# Reading a minibinder interface, swap by swap

The target is a peroxiredoxin C-terminal domain-containing protein from Acariformes.

Target sequence: MLDANASNTLTVRAVFIIGPEKKVRAVISYPASTGRNFDEILRVVDSLQVTDKKQGLVTPVEWKVGGEYLVKPGCDAPKDARVVPLPSGKEYLKFTKGGD

Starting binder: SEEEEEEKKKVLEKLAKSPTIRYPLFKDDKGEFVLVADVSIDEKGNYKVFVGNKKNNYLAYFDKDGKLVKSKKVKKSKIKV

Structure prediction before any mutation:
């Protein structure tokens, strides 16, 4: 049974983000009852752009443009990286401004 | 229906990969990020599509072959919910 929010059969409720290589990089789907936030869509674009440029880095949870990046496990961290201790002793949580 | 939504997603993906979206509207083959959304079919069988980048947004109409028929510059607030 479809819920009432899916009643619009003429409109796809998804935003496709297409990157420089003409490939779909992200799809954000919304229920019909939820208006899209284009600032959030553009934040996703900003994250994709910066992490394409900065190999070895990703954007962490709650990231805002201008915030810190998370260093991928196994990738070299900048000298100024902030390491957050884990109970396991693993150094998975390394944050950096990216040196740029 | 689910079948109609899946078909619209396939059309959207095909249009998003077409150079026609980037060249007629943005004149950009160099790799800006492009947003594509809100595919519907008008009375003439044309695909009505939102297409945008960081600077400009268009409501664009493509025929079944993917050729741009018409477009209108729009604000983000004009996108169907």
């Amino acid at each position: 049974m479809l819920d009432a929010n899916a009643s619009n059969t003429l409109t796809v409720r998804a935003v496709f983000i297409i990157g420089p290589e003409k490939k779909v990089r992200a799809v954000i789907s919304y229920p019909a009852s939820t208006g899209r936030n284009f600032d959030e869509i553009l934040r996703v674009v900003d994250s994709l752009q910066v992490t394409d440029k900065k190999q070895g880095l990703v954007t962490p949870v709650e990231w805002k443009v201008g915030g810190e990046y998370l260093v991928k496990p196994g990738c070299d961290a900048p000298k100024d990286a902030r390491v957050v201790p884990l109970p396991s002793g693993k150094e998975y949580l390394k944050f950096t401004k990216g040196g740029d | 229906s689910e079948e109609e939504e899946e078909e619209k997603k396939k059309v959207l993906e095909k249009l998003a990969k077409s150079p026609t979206i980037r060249y007629p509207l943005f004149k950009d083959d160099k790799g800006e990020f492009v947003l594509v959304a809100d595919v519907s079919i008008d009375e003439k069988g044309n695909y009505k599509v939102f297409v945008g980048n960081k600077k400009n947004n268009y409501l664009a109409y493509f025929d079944k072959d993917g050729k741009l028929v018409k477009s209108k510059k729009v604000k983000k607030s004009k996108i169907k919910v």

Every structure and binding outcome described here is computed rather than measured.

## 1. G31F+F33W

The starting binder is our reference, the design to beat. Its loop residue Gly31 grazes target Pro20, while Phe33 nestles among target Ile17, Gly19, Pro20, Val45, Leu48 and Gln49. What do larger side chains do here?

Prediction: They destabilize the complex, and the mutant cannot be placed reliably. Tryptophan may crowd the site, or the loop may miss glycine's unusual backbone angles.

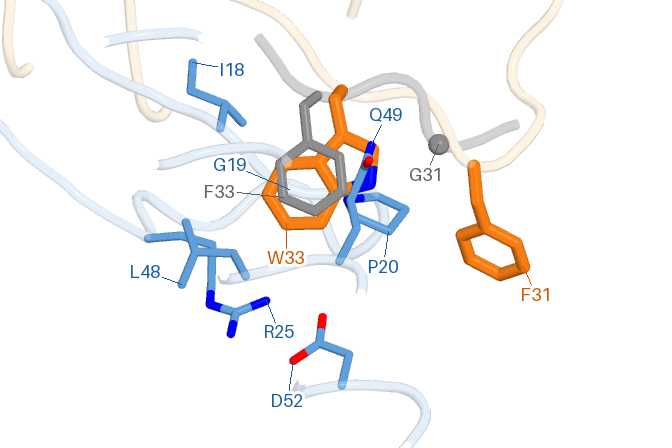
G31F+F33W, with old side chains gray and new ones orange, near target Pro20, Leu48 and Gln49 in blue. Throughout, dashed lines are the polar contacts of just the one model drawn; a bond that most other predictions lack is treated as absent in the text.

## 2. A16S+V39L

Binder Ala16, in the first helix, rests on target Ile18, and loop residue Val39 shares a backbone hydrogen bond with target Val12. Do these modest swaps matter?

Prediction: Stability is about the same, so the reference stays. Ser16 still meets Ile18. The Val12 bond disappears, as does binder Lys8's packing on target Leu10, suggesting that neither is essential.

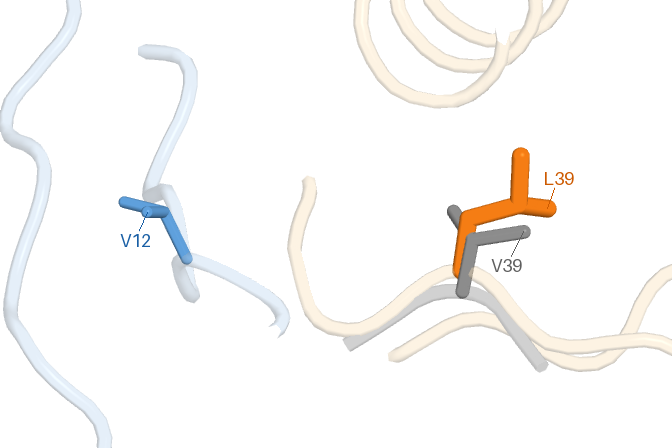
V39L beside target Val12.

## 3. E32D+A37L+D38E

The binder's Glu32 brushes target Ile18 and Gly19. Ala37, in its first strand, touches target Val15, and neighboring Asp38 forms a salt bridge with target Arg36. What if sizes change while charges stay?

Prediction: A loss of stability, with no dependable binding geometry. Leucine may be too bulky, or the longer glutamate may misalign the salt bridge.

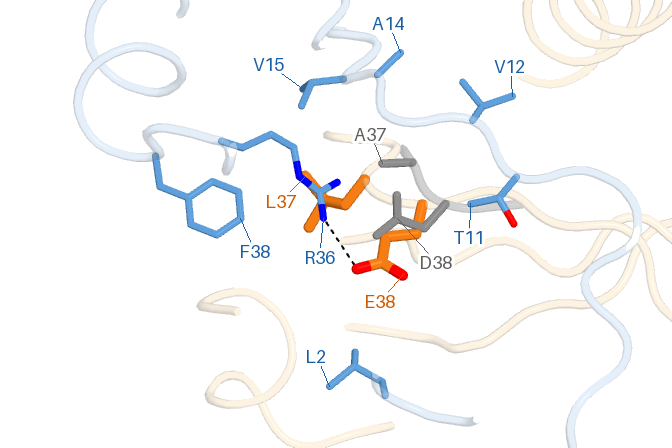
A37L+D38E with target Val15, Arg36 and Phe38.

## 4. E5P+L12M

In the binder's first helix, Glu5 skims the target around Thr9, and Leu12 lies against target Phe16. How do proline and methionine fare?

Prediction: Little changes, and neither swap is kept. Pro5 has no lasting contact, and binder Lys8 loses its hydrogen bond to target Leu10. Met12 retains Phe16, plausibly because it is similarly hydrophobic.

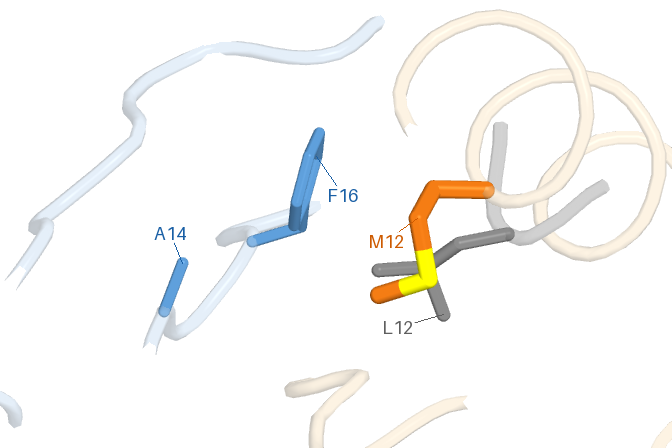
L12M near target Ala14 and Phe16.

## 5. E5K+D38E

Binder Glu5 makes only glancing contacts, whereas Asp38 touches target Thr11 and pairs with Arg36. What follows from reversing the first charge and extending the second?

Prediction: The complex is destabilized, its arrangement uncertain. D38E also appears in mutant 3, hinting that the acid's length matters, though it is never tested alone.

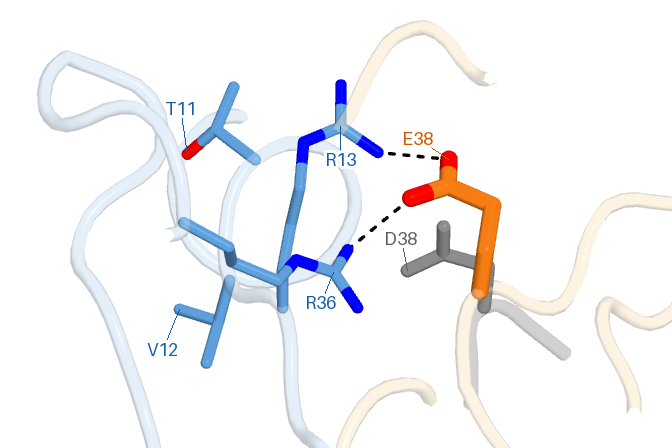
D38E with target Thr11, Arg13 and Arg36.

## 6. K8L+K9E+Y23L

Binder Lys8 hydrogen-bonds to the backbone of target Thr9 and Leu10 and, like Lys9, leans on target Val12. Tyr23, in the binder's second helix, has no regular partner. How does the complex respond to replacing all three?

Prediction: A large loss, leaving no trustworthy pose. Removing the lysines' interactions or disturbing the binder's own fold could be responsible.

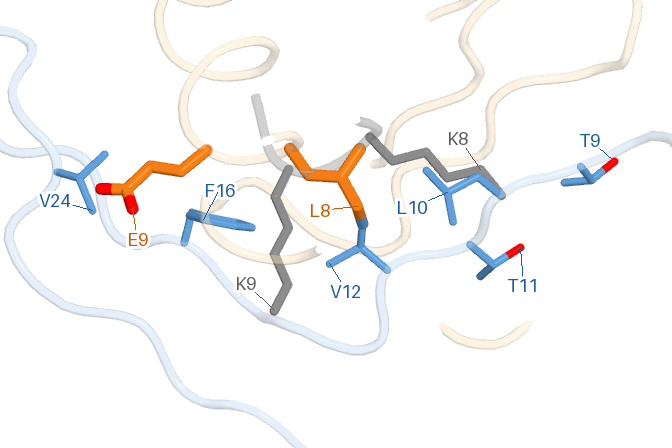
K8L+K9E near target Thr9, Leu10 and Val12.

## 7. E5Q+V34T

Binder Glu5 sits at the interface's fringe, while Val34 in the first strand pairs backbone to backbone with target Ile18. What do replacements of similar shape do?

Prediction: They destabilize the complex. Gln5 remains peripheral and Thr34 keeps the pairing, but binder Arg22 loses its hydrogen bond to Ile18. Threonine's hydroxyl may suit this nonpolar neighborhood poorly.

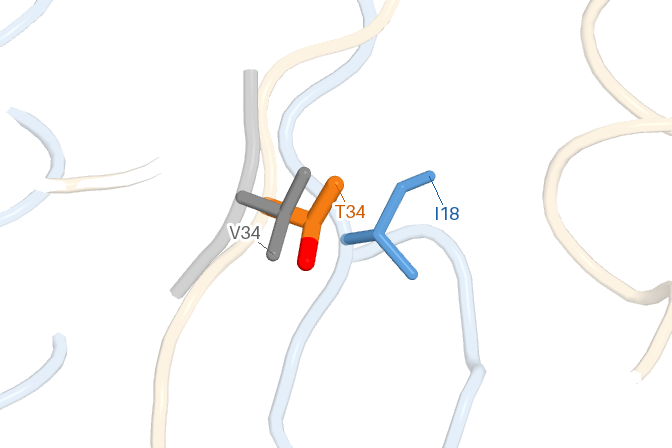
V34T beside target Ile18.

## 8. E13A+Y23F+K80R

On the binder's helices, Glu13 contacts target Phe16 and Tyr23 lacks a steady partner. In its tail, Lys80 makes a backbone hydrogen bond to target Arg36. Where do these swaps lead?

Prediction: To a loss of stability. Arg80 keeps its bond and Phe23 reaches target Lys22, but Ala13 leaves Phe16. Hydrogen bonds from binder Lys8 to target Leu10 and binder Lys54 to target Gln49 also vanish, perhaps outweighing the new packing.

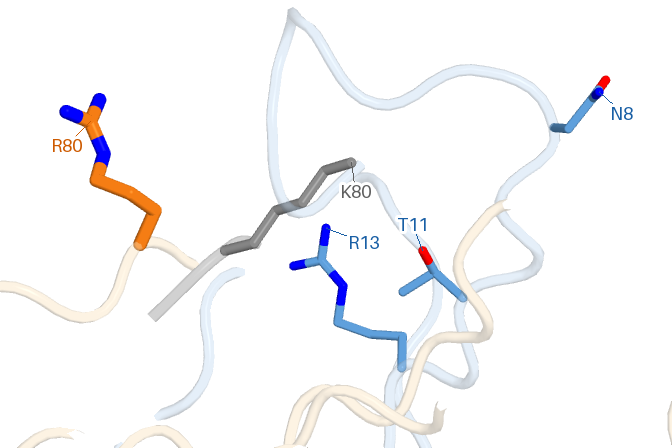
K80R near target Asn8, Thr11 and Arg13.

## 9. F33N+V39T

Binder Phe33 occupies the patch around target Ile17, Val45 and Leu48, and Val39 bonds to the backbone of target Val12. How do polar residues fare in these loops?

Prediction: The pair destabilizes the complex, and its contacts cannot be read reliably. Losing the ring is the likelier cause, since position 39 has already tolerated a swap.

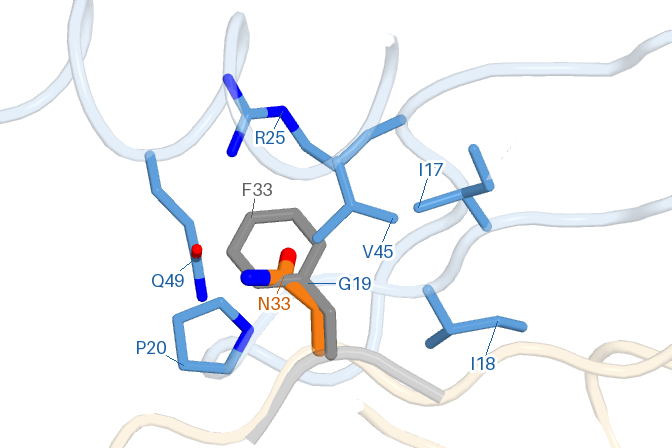
F33N with target Ile17, Pro20 and Val45.

## 10. S1A+E13R+A37E

The binder's terminal Ser1 grazes target Thr9, its Glu13 meets target Phe16, and its Ala37 faces target Val15. What does redistributing charge do?

Prediction: A large loss, with no clear docking arrangement. Burying glutamate against Val15 could be costly, although Arg13 on the binder may contribute.

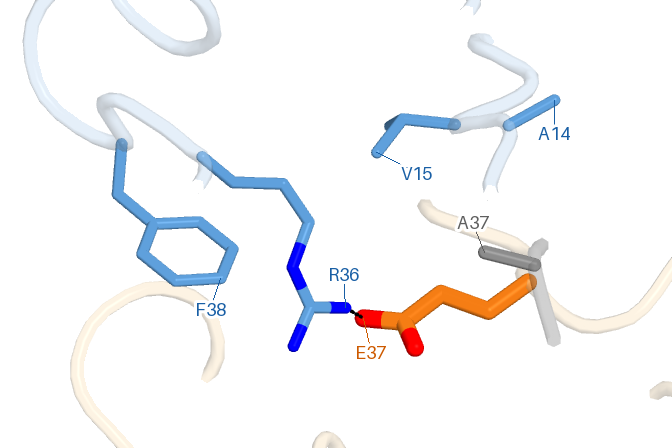
A37E near target Val15, Arg36 and Phe38.

## 11. F26Y+V81Q

Binder Phe26, in the second helix, has no sustained target contact. Terminal Val81 hydrogen-bonds through its backbone to target Arg13. What comes of making both more polar?

Prediction: A gain in stability, and this mutant becomes the reference. Tyr26 stays off the interface, and Gln81 only brushes target Arg13 and Arg36. Binder Lys8, Glu13 and Arg22 each lose an interaction, so the contacts do not explain the gain.

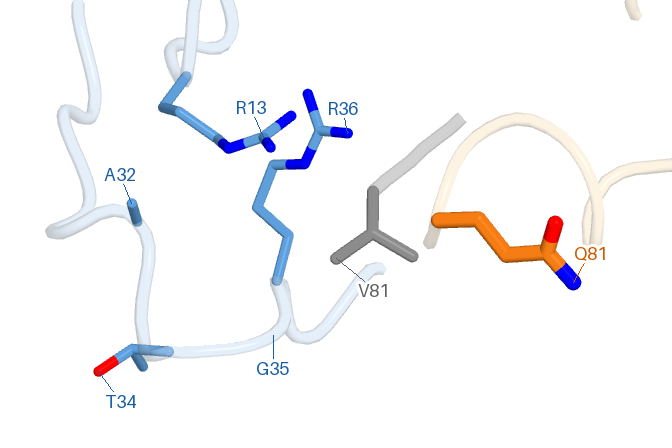
V81Q with target Arg13, Gly35 and Arg36.

## 12. E32K+F33D

Binder Glu32 skirts target Pro20, while Phe33 covers the hydrophobic patch and now reaches target Arg25. What happens with a base and an acid in their places?

Prediction: The complex is strongly destabilized, and no convincing pose emerges. Aspartate probably pays heavily for shedding water among nonpolar residues.

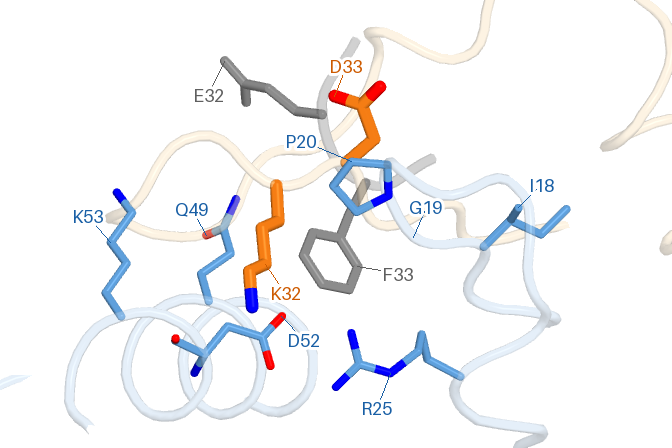
E32K+F33D, overlaid on the reference pose, near target Pro20, Arg25 and Gln49.

## 13. F33G+V36I

Binder Phe33 fills that same patch, and strand residue Val36 pairs with the backbone of target Phe16 while touching Ile18. What if one shrinks and the other grows?

Prediction: A large loss follows, with the binder's placement unresolved. Glycine presumably leaves the patch empty and loosens the loop, while isoleucine's share is unknown.

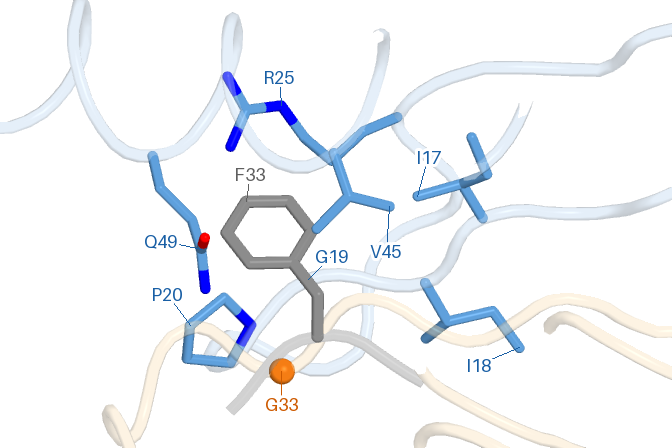
F33G, overlaid on the reference pose, near target Ile17, Pro20 and Val45.

## 14. E7Q+S40E+K76R

On the binder, helical Glu7 has no steady contact, Ser40 in the second strand grazes target Leu10 and Thr11, and loop residue Lys76 rests on target Phe38. How does this combination fare?

Prediction: It stabilizes the complex and becomes the reference. Gln7 and Glu40 hold no target residue, while Arg76 stays on Phe38. Binder Asp29 gains a salt bridge with target Lys22, and binder Lys9 leaves target Phe16. The bridge or arginine's flat end group may help, but no swap is isolated.

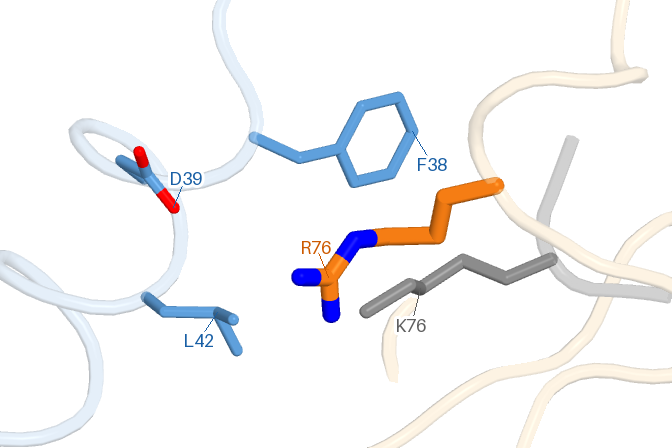
K76R with target Phe38, Asp39 and Leu42.

## 15. V39Y+I79Y

Binder Val39 now lacks a persistent contact, and Ile79 only just reaches target Arg36 and Phe38. What do tyrosines do at these loop positions?

Prediction: They strongly destabilize the complex. Neither ring adds contacts. Binder Lys9 and Glu13 pick up packing, but Lys80 loses its bond to target Arg36, so the bulk may displace the tail.

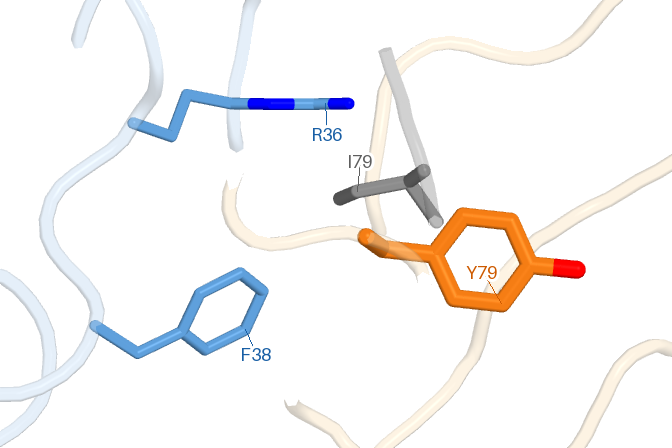
I79Y beside target Arg36 and Phe38.

## 16. V36Y+I41S

Binder Val36 lies along target Phe16 and Ile18, whereas Ile41 in the second strand has no consistent target partner. What results from enlarging one and trimming the other?

Prediction: A large loss. Tyr36 keeps both contacts, but the binder shifts, its first helix gaining contacts with target Phe16 and Val24 as its Arg22 releases target Gly19. The ring may crowd the interface, or Ser41 may weaken the fold.

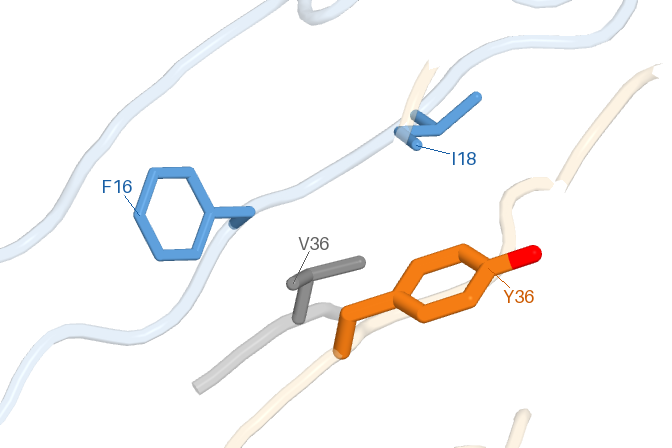
V36Y with target Phe16 and Ile18.

## 17. G31P+V39I

In the binder's loops, Gly31 lightly touches target Pro20 and Val39 remains unengaged. How do a rigid ring and an extra carbon play out?

Prediction: The pair stabilizes the complex, giving a new reference. Pro31 settles against Pro20, while Ile39 finds no partner. Proline may add compact packing and preshape the loop in a way phenylalanine would not, though Ile39 could help indirectly.

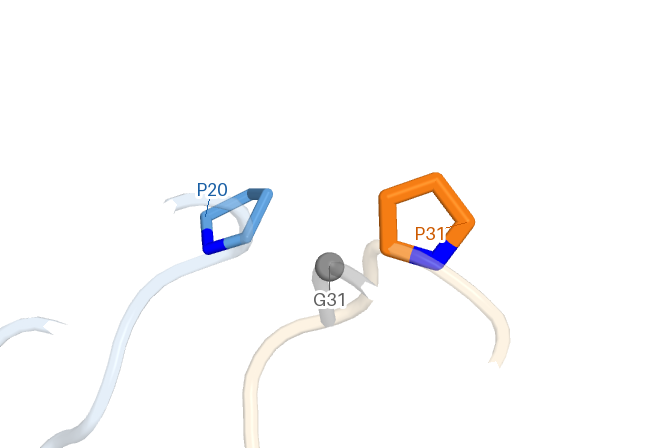
G31P beside target Pro20.

## 18. D29S+L35Q

Binder loop residue Asp29 pairs with target Lys22, and Leu35 projects from the first strand into target Val15, Ile17, Phe38 and Ile41. What do neutral polar replacements do?

Prediction: A large loss of stability. The salt bridge goes, and Gln35 retains only Ile41. Although binder Lys8 and Phe33 add contacts, these apparently cannot offset the missing charge pair and hydrophobic packing.

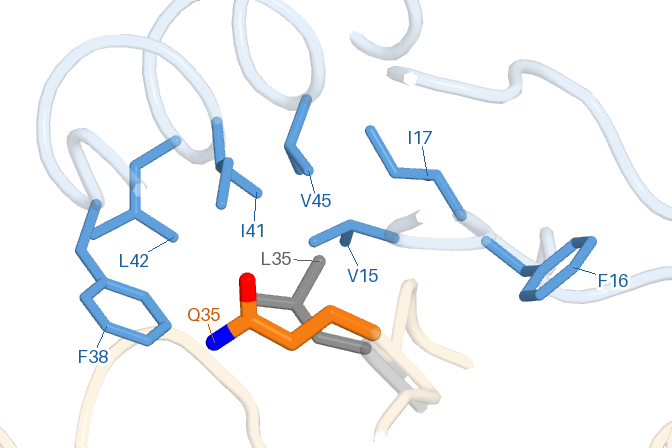
L35Q among target Val15, Ile17, Phe38 and Ile41.

## 19. P19L+F33D

Binder Pro19, in a loop, skims target Lys22, while Phe33 holds its patch around target Ile17 and Val45. What happens with leucine and aspartate?

Prediction: The complex is strongly destabilized. Leu19 has no lasting contact, and Asp33 keeps only Val45. The binder moves, losing its hydrogen bond to target Gly19 and its bridge to Lys22. As in mutant 12, charge seems a poor substitute for the ring.

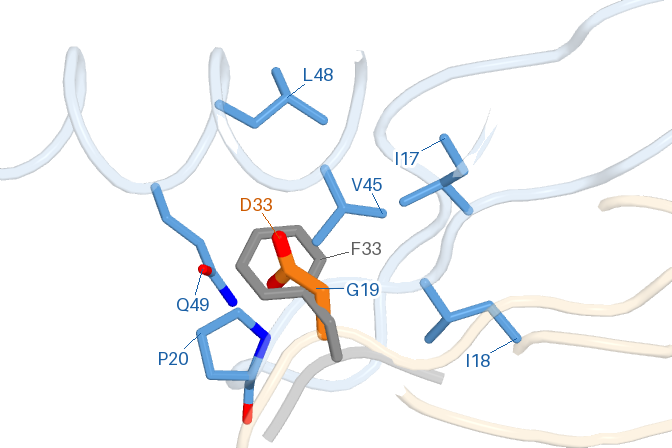
F33D with target Ile17, Val45 and Leu48.

## What the target asks of a binder

The best design is mutant 17, which carries E7Q+F26Y+G31P+V39I+S40E+K76R+V81Q. It has a confidently modelled interface and shows a large predicted gain over the start.

Final binder: SEEEEEQKKKVLEKLAKSPTIRYPLYKDDKPEFVLVADIEIDEKGNYKVFVGNKKNNYLAYFDKDGKLVKSKKVKRSKIKQ

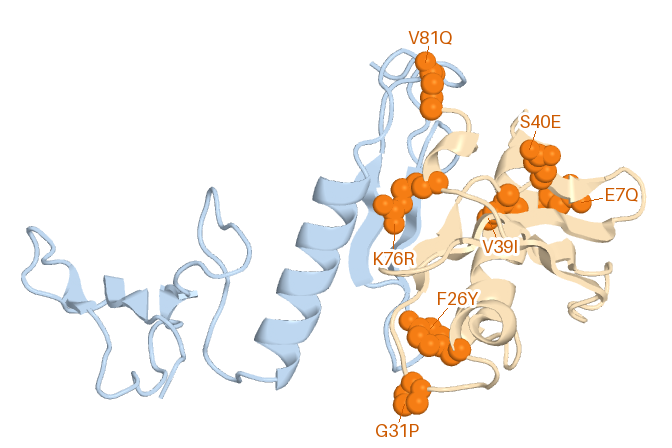
The final complex, with the target pale blue, the binder pale orange and side chains that differ from the start as orange spheres.

The predictions favor a binder strand whose Val34 and Val36 pair with the backbone of target Ile18 and Phe16. Around that pairing, they favor phenylalanine at binder position 33 against target Ile17, Val45 and Leu48, leucine at 35 against target Phe38 and Ile41, and a small alanine at 37 against target Val15.

At the rim, the favored design matches charges: binder Asp29, Asp38 and Lys54 meet target Lys22, Arg36 and Asp46, respectively. Binder Pro31 and Arg76 cover target Pro20 and Phe38, and in the final model binder Gln81 hydrogen-bonds to target Arg13 and Arg36.

The predictions argue against replacing binder Phe33, adding polarity at 34 or 35, lengthening Asp38, or putting bulky groups at 36, 37 or 79. Position 39 accepts leucine or isoleucine. Because every mutant combines swaps, these preferences for individual positions remain inferences.